# A nanobody interface on a Nocardia DUF397 protein

The starting design was a nanobody that lay across a helix and a neighbouring loop of its target, a DUF397 domain-containing protein from Nocardia. All structures and binding effects described here were computed, and none was measured in the laboratory.

Target sequence: MRSKWFKSSFSGSEHTCVEVRFAGDLVLVRDSKYLRDASNDPAAQPVIEVAAELWQVFLDLATGVEQGVFDGVPSVEVKGDGRVVLRAEDGTVLAYTSGEWDAFIAGIRSAEFCLVA

Starting nanobody: QVQLVESGGGLVQAGDSLRLSCAASGRTLSFYASGWFRQAPGKERERVASIELPGGRTDYADSVKGRFTISRDNAKRTLYLQMNTLKPEDTAVYYCAARASLKKDYWGQGTQVTVSS

Backbone model:
């Protein structure tokens, strides 16, 4: 169980990346870039929440194994320039560069984000 | 919300095939789980076939294994039941059911399948 924020081992030392935290029956997702701007308020950092029960469905959407729109699972939109936007049902948005997302996908494919103990 | 509508039922002879469809309308949502159930006169509703995420694993009642095939298209929010080698014992009202959220299952109104000897 990983109760602290973590990232894919495929993310570089620059640390702009998808960060994930397992929090009991929720999985939390955020963007490490948010805090690189000192003017951003850490207390206002956007976080997308996914029920632990639905986490694998999200991972399947992210990797393209599954398609569709699922209640309680953020949408994954790949822009024409390779950026990726996650949109939660509550309106929370996280945006990633193609490099950040590719590292996340590599992490998924290496089973780094599984909830199985 | 979401409405499920079955189609493809009818009167056929033993040994024939039918394909049932279940189309979703309303909110644009995919299903975490879905299935086909049937109810013959004077009997309790029974599960015929189901399919669940993650992975799309299928399960079948013993009485239909090898003859019926469930499939889905989550992008189109459509569920199918291919029924081969129909028997008079398969005569029933067939219902589709689906889970689009953790809190709610949806049911269709049913379509009649009648298999004459």
């Amino acid at each position: 169980m990983r109760s602290k924020w973590f990232k894919s081992s495929f993310s570089g030392s620059e640390h702009t990346c998808v960060e994930v935290r397992f929090a009991g029956d929720l999985v939390l997702v955020r963007d490490s870039k948010y805090l690189r701007d000192a003017s951003n308020d850490p207390a206002a950092q956007p976080v997308i929440e996914v029920a632990a029960e639905l986490w694998q469905v999200f991972l399947d959407l992210a990797t393209g194994v599954e398609q569709g729109v699922f209640d309680g699972v953020p949408s994954v939109e790949v822009k024409g320039d390779g950026r990726v936007v996650l949109r939660a049902e509550d309106g929370t948005v996280l945006a990633y560069t193609s490099g950040e997302w590719d590292a996340f996908i590599a992490g998924i494919r290496s089973a780094e984000f599984c909830l199985v103990a | 919300q979401v409405q499920l509508v079955e189609s493809g039922g009818g009167l056929v002879q033993a040994g024939d095939s039918l394909r049932l469809s279940c189309a979703a309308s309303g909110r644009t949502l995919s299903f975490y789980a879905s299935g086909w159930f049937r109810q013959a006169p004077g009997k309790e509703r029974e599960r015929v076939a189901s399919i669940e995420l993650p992975g799309g694993r299928t399960d079948y009642a013993d009485s239909v294994k090898g003859r019926f095939t469930i499939s889905r298209d989550n992008a189109k929010r459509t569920l199918y039941l291919q029924m081969n080698t129909l028997k008079p014992e398969d005569t029933a009202v067939y219902y589709c059911a689906a889970r689009a959220s953790l809190k709610k299952d949806y049911w269709g109104q049913g379509t009649q399948v009648t298999v004459s000897s």

Residues are numbered sequentially along each chain, without an antibody numbering scheme. In CDR1, Arg27 formed a salt bridge with target Asp71, Ser30 hydrogen-bonded to the backbone of target Val69, and Tyr32 lay between the target's helix and loop. Leu53 of CDR2 rested on the loop, while Pro54 of CDR2 and Leu102 of CDR3 met the helix. Framework residues Arg72 and Asn74 engaged target Glu66.

Each variant was made from, and compared with, the best design so far, called the baseline. Every edit was in the nanobody.

## CDR1 and the target loop

The first variant changed phenylalanine 31 to leucine, at a CDR1 position that only grazed target Phe70. Predicted affinity decreased, and no reliable pose emerged. So marginal a contact hardly explains the loss; the ring may instead have supported the shape of CDR1.

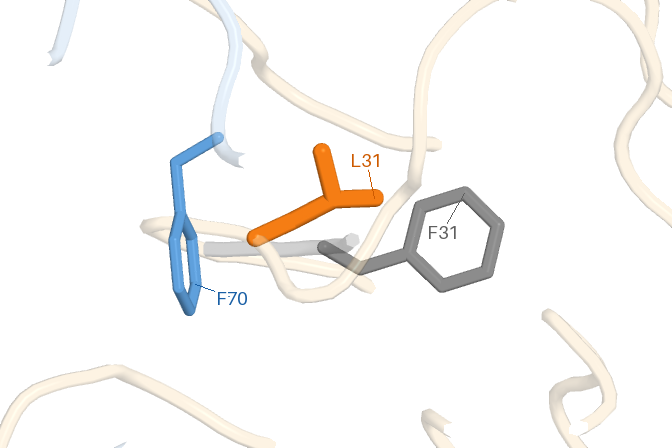
Phenylalanine 31 to leucine beside target Phe70, with the old side chain gray, the new one orange and the target blue. Here and below, any dashes link polar atoms that lie close in one sampled model; the discussion ignores those that don't recur across predictions.

The next combined leucine 29 to arginine, serine 30 to phenylalanine and phenylalanine 31 to alanine. Leu29 had leaned on target Asp71, Ser30 had bonded to Val69 and touched Phe70, and Phe31 had brushed Phe70. The calculation disfavored this variant and could not place it with confidence. Changing three consecutive residues may have disturbed the backbone pairing with the target loop.

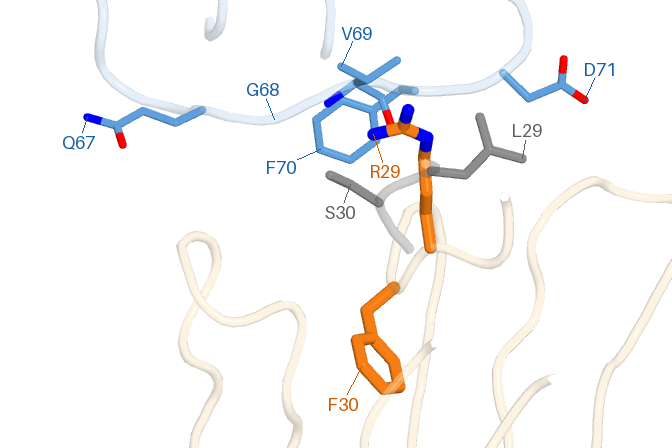
Leucine 29 to arginine and serine 30 to phenylalanine, overlaid on the earlier pose beside target Gln67 to Asp71.

Arginine 27 to asparagine, serine 30 to tryptophan and leucine 53 to isoleucine were then made together. The old residues had, respectively, paired with target Asp71, bonded to Val69, and rested on Glu66 and Phe70. By the model, binding became less likely, and the pose was uncertain. Loss of the positive charge or crowding by tryptophan could each have contributed.

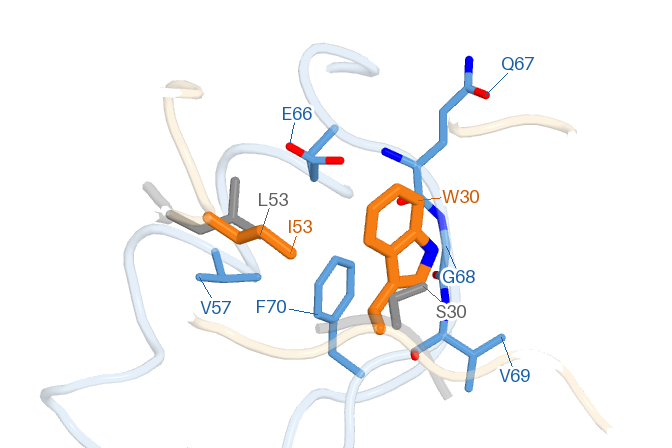
Serine 30 to tryptophan and leucine 53 to isoleucine, overlaid on the earlier pose near target Val57 and Glu66 to Phe70.

A single edit, serine 30 to aspartate, replaced the residue that held the backbone of target Val69 and touched Phe70. Predicted affinity fell, with no dependable pose. An added negative charge was plausibly unwelcome near a loop bearing Glu66 and Asp71.

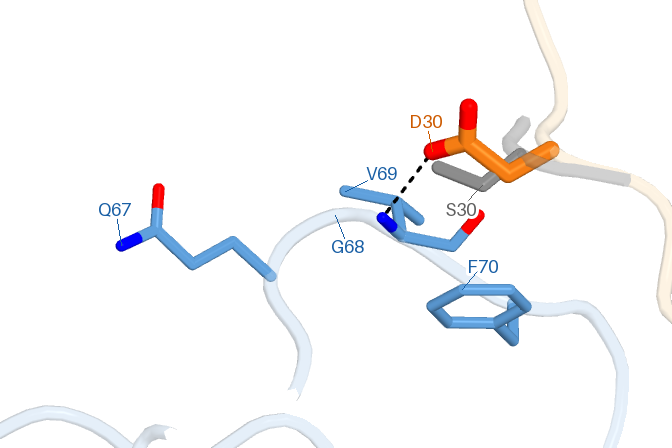
Serine 30 to aspartate beside target Gln67, Gly68, Val69 and Phe70.

Serine 30 to aspartate was next paired with glycine 56 to arginine, at a CDR2 position that had made no lasting target contact. The calculation favored this variant, which became the baseline. Asp30 kept the hydrogen bonds to target Val69 and lay against Gly68 and Phe70. Arg56 formed a salt bridge with target Glu66, while framework Arg72 lost its own, and Pro54 gained contact with target Val57. Since aspartate alone had been disfavored, the arginine made the difference, probably by anchoring CDR2 to the acidic loop.

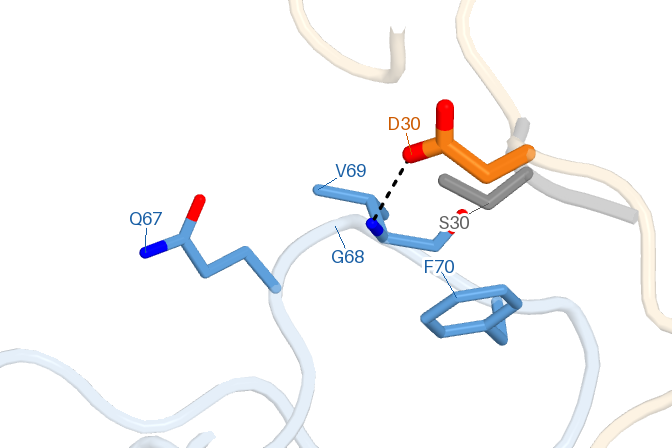
Serine 30 to aspartate, in the variant also carrying Arg56, beside target Gln67 to Phe70.

Aspartate 30 to isoleucine then altered the residue paired with target Val69 and flanked by Gly68 and Phe70. Predicted affinity decreased sharply, and no reliable pose remained. A branched, nonpolar side chain may have suited this close, hydrogen-bonded approach poorly.

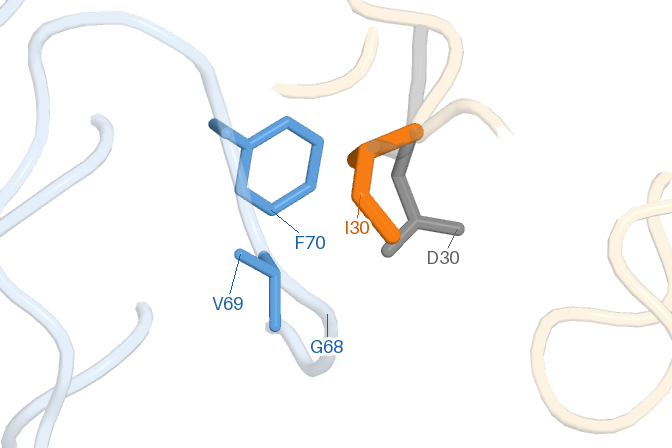
Aspartate 30 to isoleucine, overlaid on the earlier pose beside target Gly68, Val69 and Phe70.

## Contacts along the helix and loop

One variant joined leucine 29 to valine, phenylalanine 31 to leucine and proline 54 to serine. Leu29 had touched target Val69 and Asp71, Phe31 had skimmed Phe70, and Pro54 had sat on Gln56 and Val57 of the helix. The model judged it far less likely to bind and left its placement uncertain. Leu31 had already been disfavored alone, but its share of this loss could not be separated.

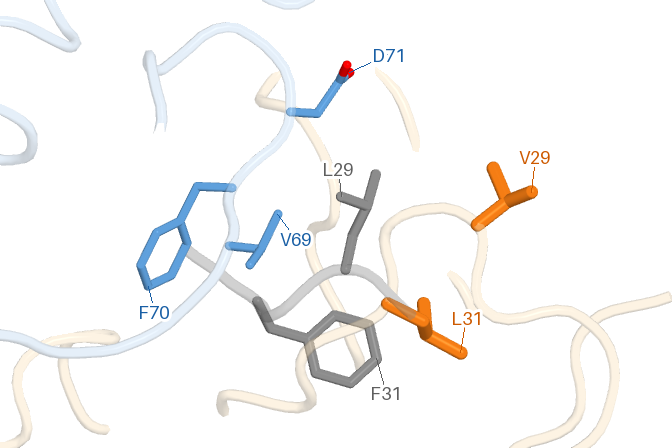
Leucine 29 to valine and phenylalanine 31 to leucine, overlaid on the earlier pose near target Val69, Phe70 and Asp71.

Within CDR2, leucine 53 to methionine accompanied proline 54 to leucine. Leu53 had rested on target Glu66 and Phe70, and Pro54 on Gln56 and Val57. The pair was strongly disfavored by the calculation, with no trustworthy pose. Both replacements were hydrophobic, suggesting that shape or rigidity mattered here beyond nonpolar character.

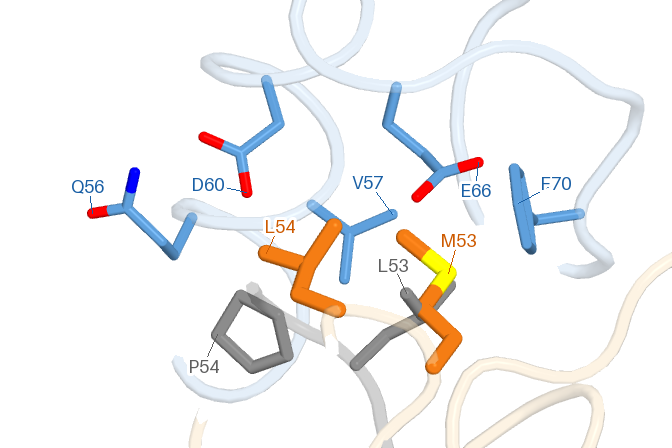
Leucine 53 to methionine and proline 54 to leucine near target Gln56, Val57, Asp60, Glu66 and Phe70.

In CDR3, serine 101 to glutamate changed a residue in light contact with target Asp71. A large decrease in predicted affinity followed, and the model settled on no clear pose. Repulsion between the two carboxylates was a likely cause.

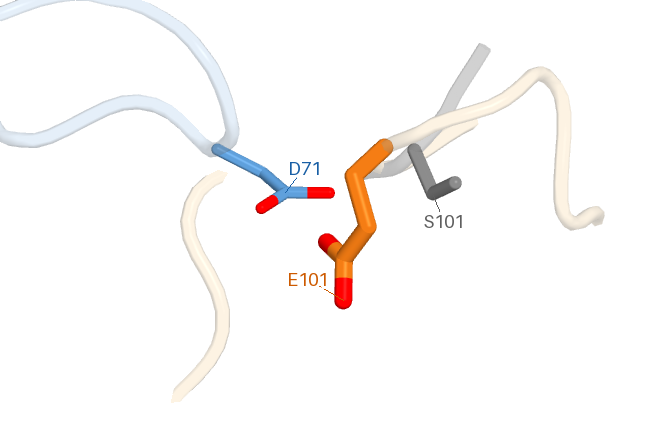
Serine 101 to glutamate, overlaid on the earlier pose beside target Asp71.

Proline 54 to lysine removed the ring that sat on target Gln56 and Val57. Binding became much less likely by the model, which found no convincing pose. Although the helix carried acidic residues, a flexible lysine probably could not replace the compact fit and backbone restraint of proline.

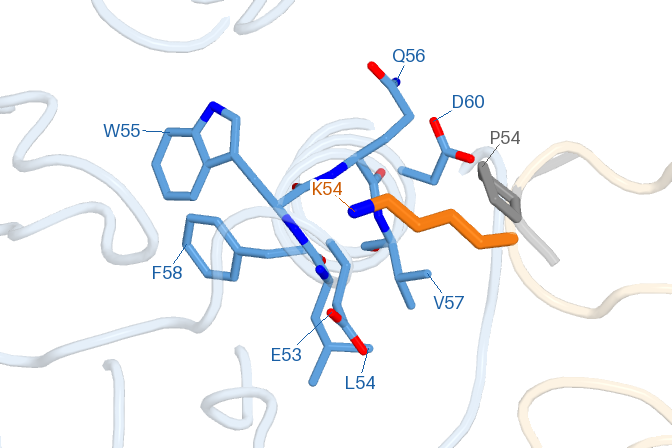
Proline 54 to lysine, overlaid on the earlier pose against target Glu53 to Phe58 and Asp60.

Threonine 28 to arginine, leucine 53 to tyrosine and serine 101 to leucine spanned all three CDRs. Thr28 had grazed target Val69, Leu53 had lain on Glu66 and Phe70, and Ser101 had brushed Asp71. Predicted affinity dropped steeply, and the pose was unresolved. Every replacement was larger, so crowding was possible, though no one edit could be blamed.

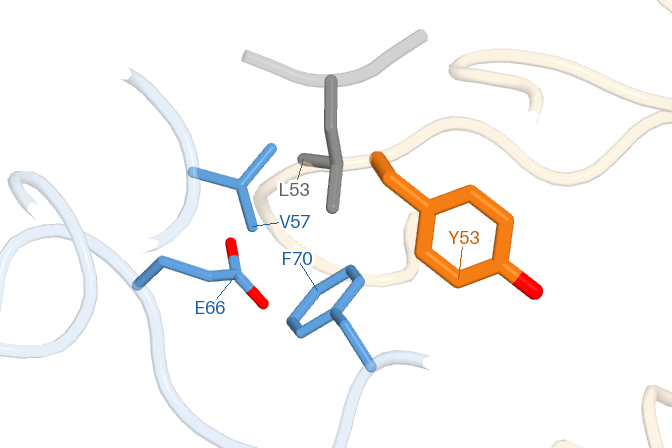
Leucine 53 to tyrosine near target Val57, Glu66 and Phe70.

## The surface around target Phe70 and Asp71

Leucine 29 to methionine exchanged the side chain lying on target Val69 and Asp71. Predicted affinity was essentially unchanged, and the baseline stayed. Met29 kept those contacts and also reached Phe70, so a similarly sized nonpolar residue seemed tolerated without adding an advantage.

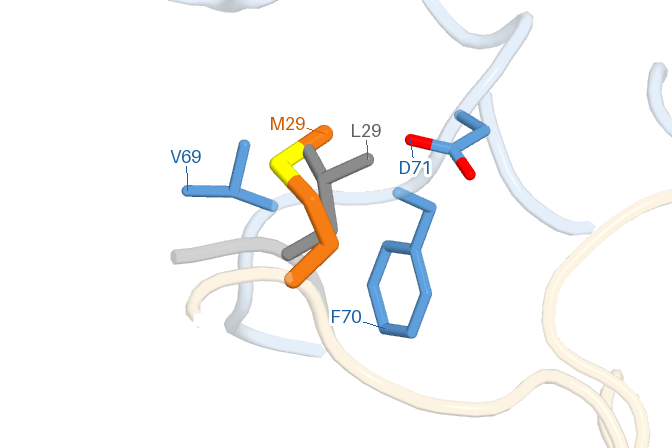
Leucine 29 to methionine beside target Val69, Phe70 and Asp71.

Tyrosine 32 to leucine replaced a CDR1 residue that touched target Leu54, Val57, Phe70 and Val73 and hydrogen-bonded to the backbone of Asp71. Predicted affinity increased, and Leu32 entered the baseline. It retained only the contacts with target Leu54 and Phe70. The smaller side chain may have fitted this hydrophobic patch more easily, without a hydroxyl to bury.

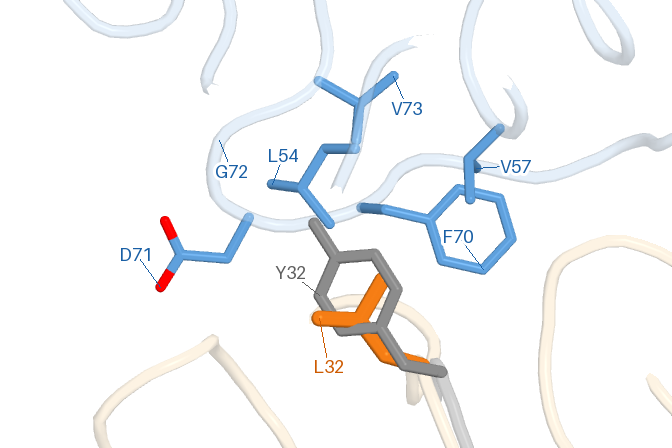
Tyrosine 32 to leucine among target Leu54, Val57 and Phe70 to Val73.

Leucine 29 to asparagine was combined with aspartate 105 to threonine. Leu29 had contacted target Val69 and Asp71, whereas Asp105 in CDR3 had no stable partner on the target. The calculation strongly disfavored the variant. The nanobody shifted, Asn29 only grazed Asp71, Ser101 lost its contact there, and Thr105 stayed unengaged. Losing the leucine's nonpolar contact may have loosened CDR1.

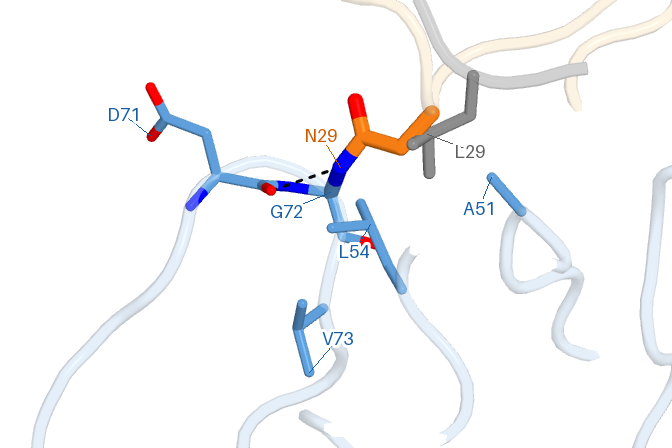
Leucine 29 to asparagine, with the old nanobody overlaid on the new pose, near target Ala51, Leu54 and Asp71 to Val73.

The same two edits were then made with threonine 28 to lysine, at a CDR1 position then without a persistent target contact. This variant was more likely to bind, by the model, and became the baseline. Asn29 now lay on target Val69 and hydrogen-bonded to Asp71, and Arg27 regained its salt bridge with Asp71. Neither Lys28 nor Thr105 held a steady contact. Lysine alone distinguished this variant from the previous one, so it may have acted indirectly, through attraction to the acidic surface or through the conformation of CDR1.

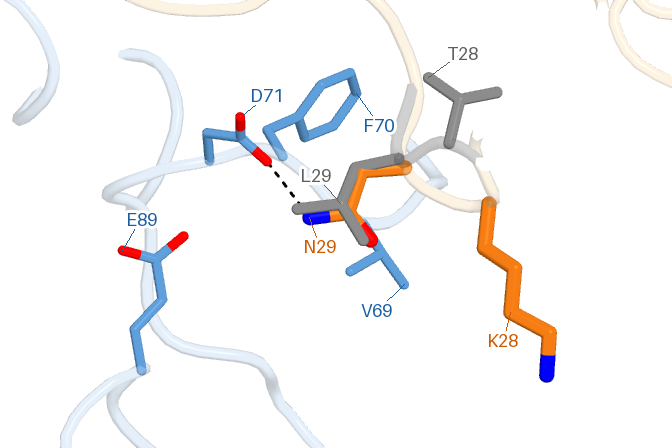
Leucine 29 to asparagine and threonine 28 to lysine near target Val69, Phe70, Asp71 and Glu89.

## Target Glu66, Asp71 and their partners

Aspartate 30 to serine, leucine 32 to tyrosine and arginine 56 to serine were introduced together. Asp30 had bonded to target Val69, Leu32 had touched Leu54 and Phe70, and Arg56 had paired with Glu66. Predicted affinity decreased greatly. Ser30 kept the backbone bonds and Tyr32 recovered its broader contacts, but Ser56 scarcely reached Glu66, which paired again with framework Arg72. The contacts of Arg27 with target Asp71, Asn29 with Val69 and Leu53 with Val57 were lost. Giving up both Leu32 and Arg56 plausibly accounted for the decline.

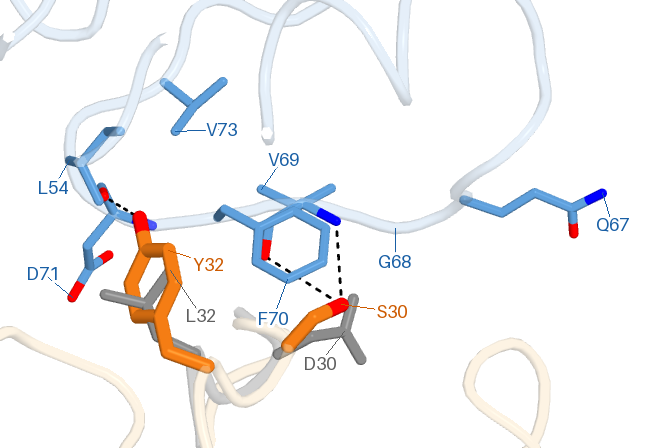
Leucine 32 to tyrosine and aspartate 30 to serine near target Leu54, Gln67 to Asp71 and Val73.

Arginine 56 to glycine, on its own, removed the side chain that lay along target Glu66 and formed a salt bridge with it. The model found binding far less likely. Gly56 made no lasting contact and the pose moved, supporting the view that arginine anchored this side of the interface.

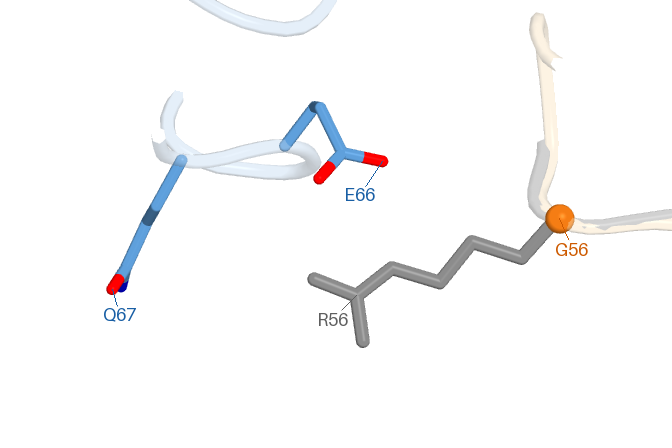
Arginine 56 to glycine beside target Glu66 and Gln67.

Asparagine 29 to tyrosine was paired with alanine 100 to lysine in CDR3. Asn29 had touched target Val69 and bonded to Asp71, which Ala100 only brushed. The pair was heavily disfavored by the calculation. Tyr29 lay on Val69 and Phe70, and Lys100 formed a salt bridge with Asp71. However, the hydrogen bond from position 29 and the Arg27 salt bridge disappeared, as did the contact of Leu53 with target Val57. Lysine may have competed for an aspartate that was already well partnered, or tyrosine may have displaced CDR1.

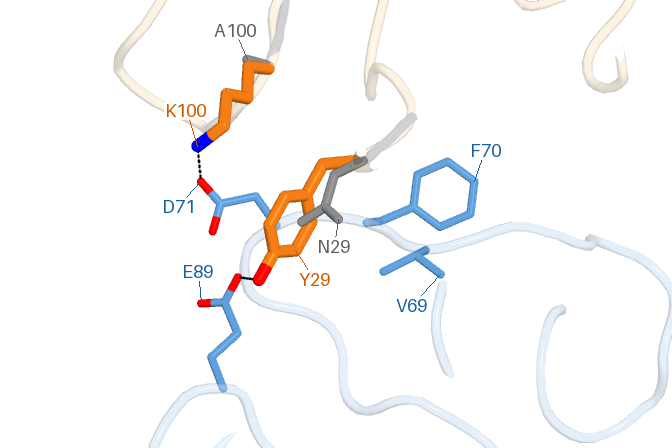
Asparagine 29 to tyrosine and alanine 100 to lysine near target Val69, Phe70, Asp71 and Glu89.

## What the predictions favor at this site

The best design carried Lys28, Asn29, Asp30, Leu32, Arg56 and Thr105. Its predicted affinity was far greater than that of the starting nanobody, and its interface was modelled with confidence.

Final nanobody: QVQLVESGGGLVQAGDSLRLSCAASGRKNDFLASGWFRQAPGKERERVASIELPGRRTDYADSVKGRFTISRDNAKRTLYLQMNTLKPEDTAVYYCAARASLKKTYWGQGTQVTVSS

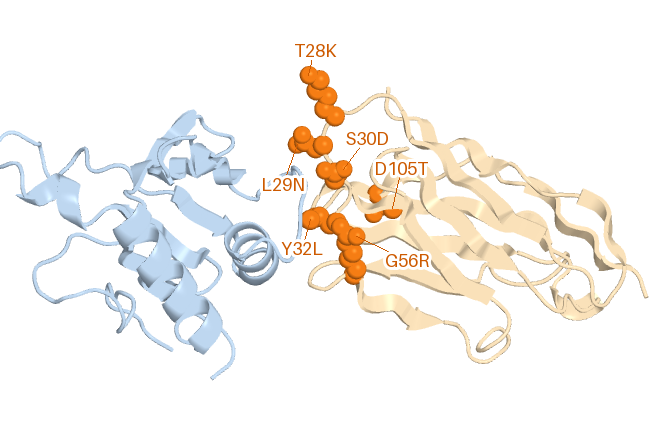
The final complex, with the target pale blue, the nanobody pale orange and side chains differing from the start as orange spheres.

The predictions favored a binder that engaged both acidic residues of the target loop, with Arg56 on target Glu66, and Arg27 and Asn29 on target Asp71. Asn29 was favored only alongside Lys28, and the separate effect of Thr105 remained unknown. Between these anchors, position 30 paired with the backbone of target Val69 through a small polar residue, serine or, when Arg56 was present, aspartate.

On the hydrophobic patch of target Leu54 and Phe70, the calculations preferred leucine to tyrosine at position 32. Nanobody Leu53, Pro54 and Leu102 supplied nonpolar contact with the helix, Ser101 sat against target Asp71, and Phe31 was better retained despite its marginal contact.

The predictions argued against isoleucine at position 30, leucine at 31, lysine at 54, glutamate at 101 and removal of Arg56. Bulkier residues at 30 and 53 and lysine at 100 were also disfavored, though only in combination with other edits. Extra contacts did not by themselves raise predicted affinity, which appeared to depend on keeping the charged anchors and the close nonpolar fit in place together.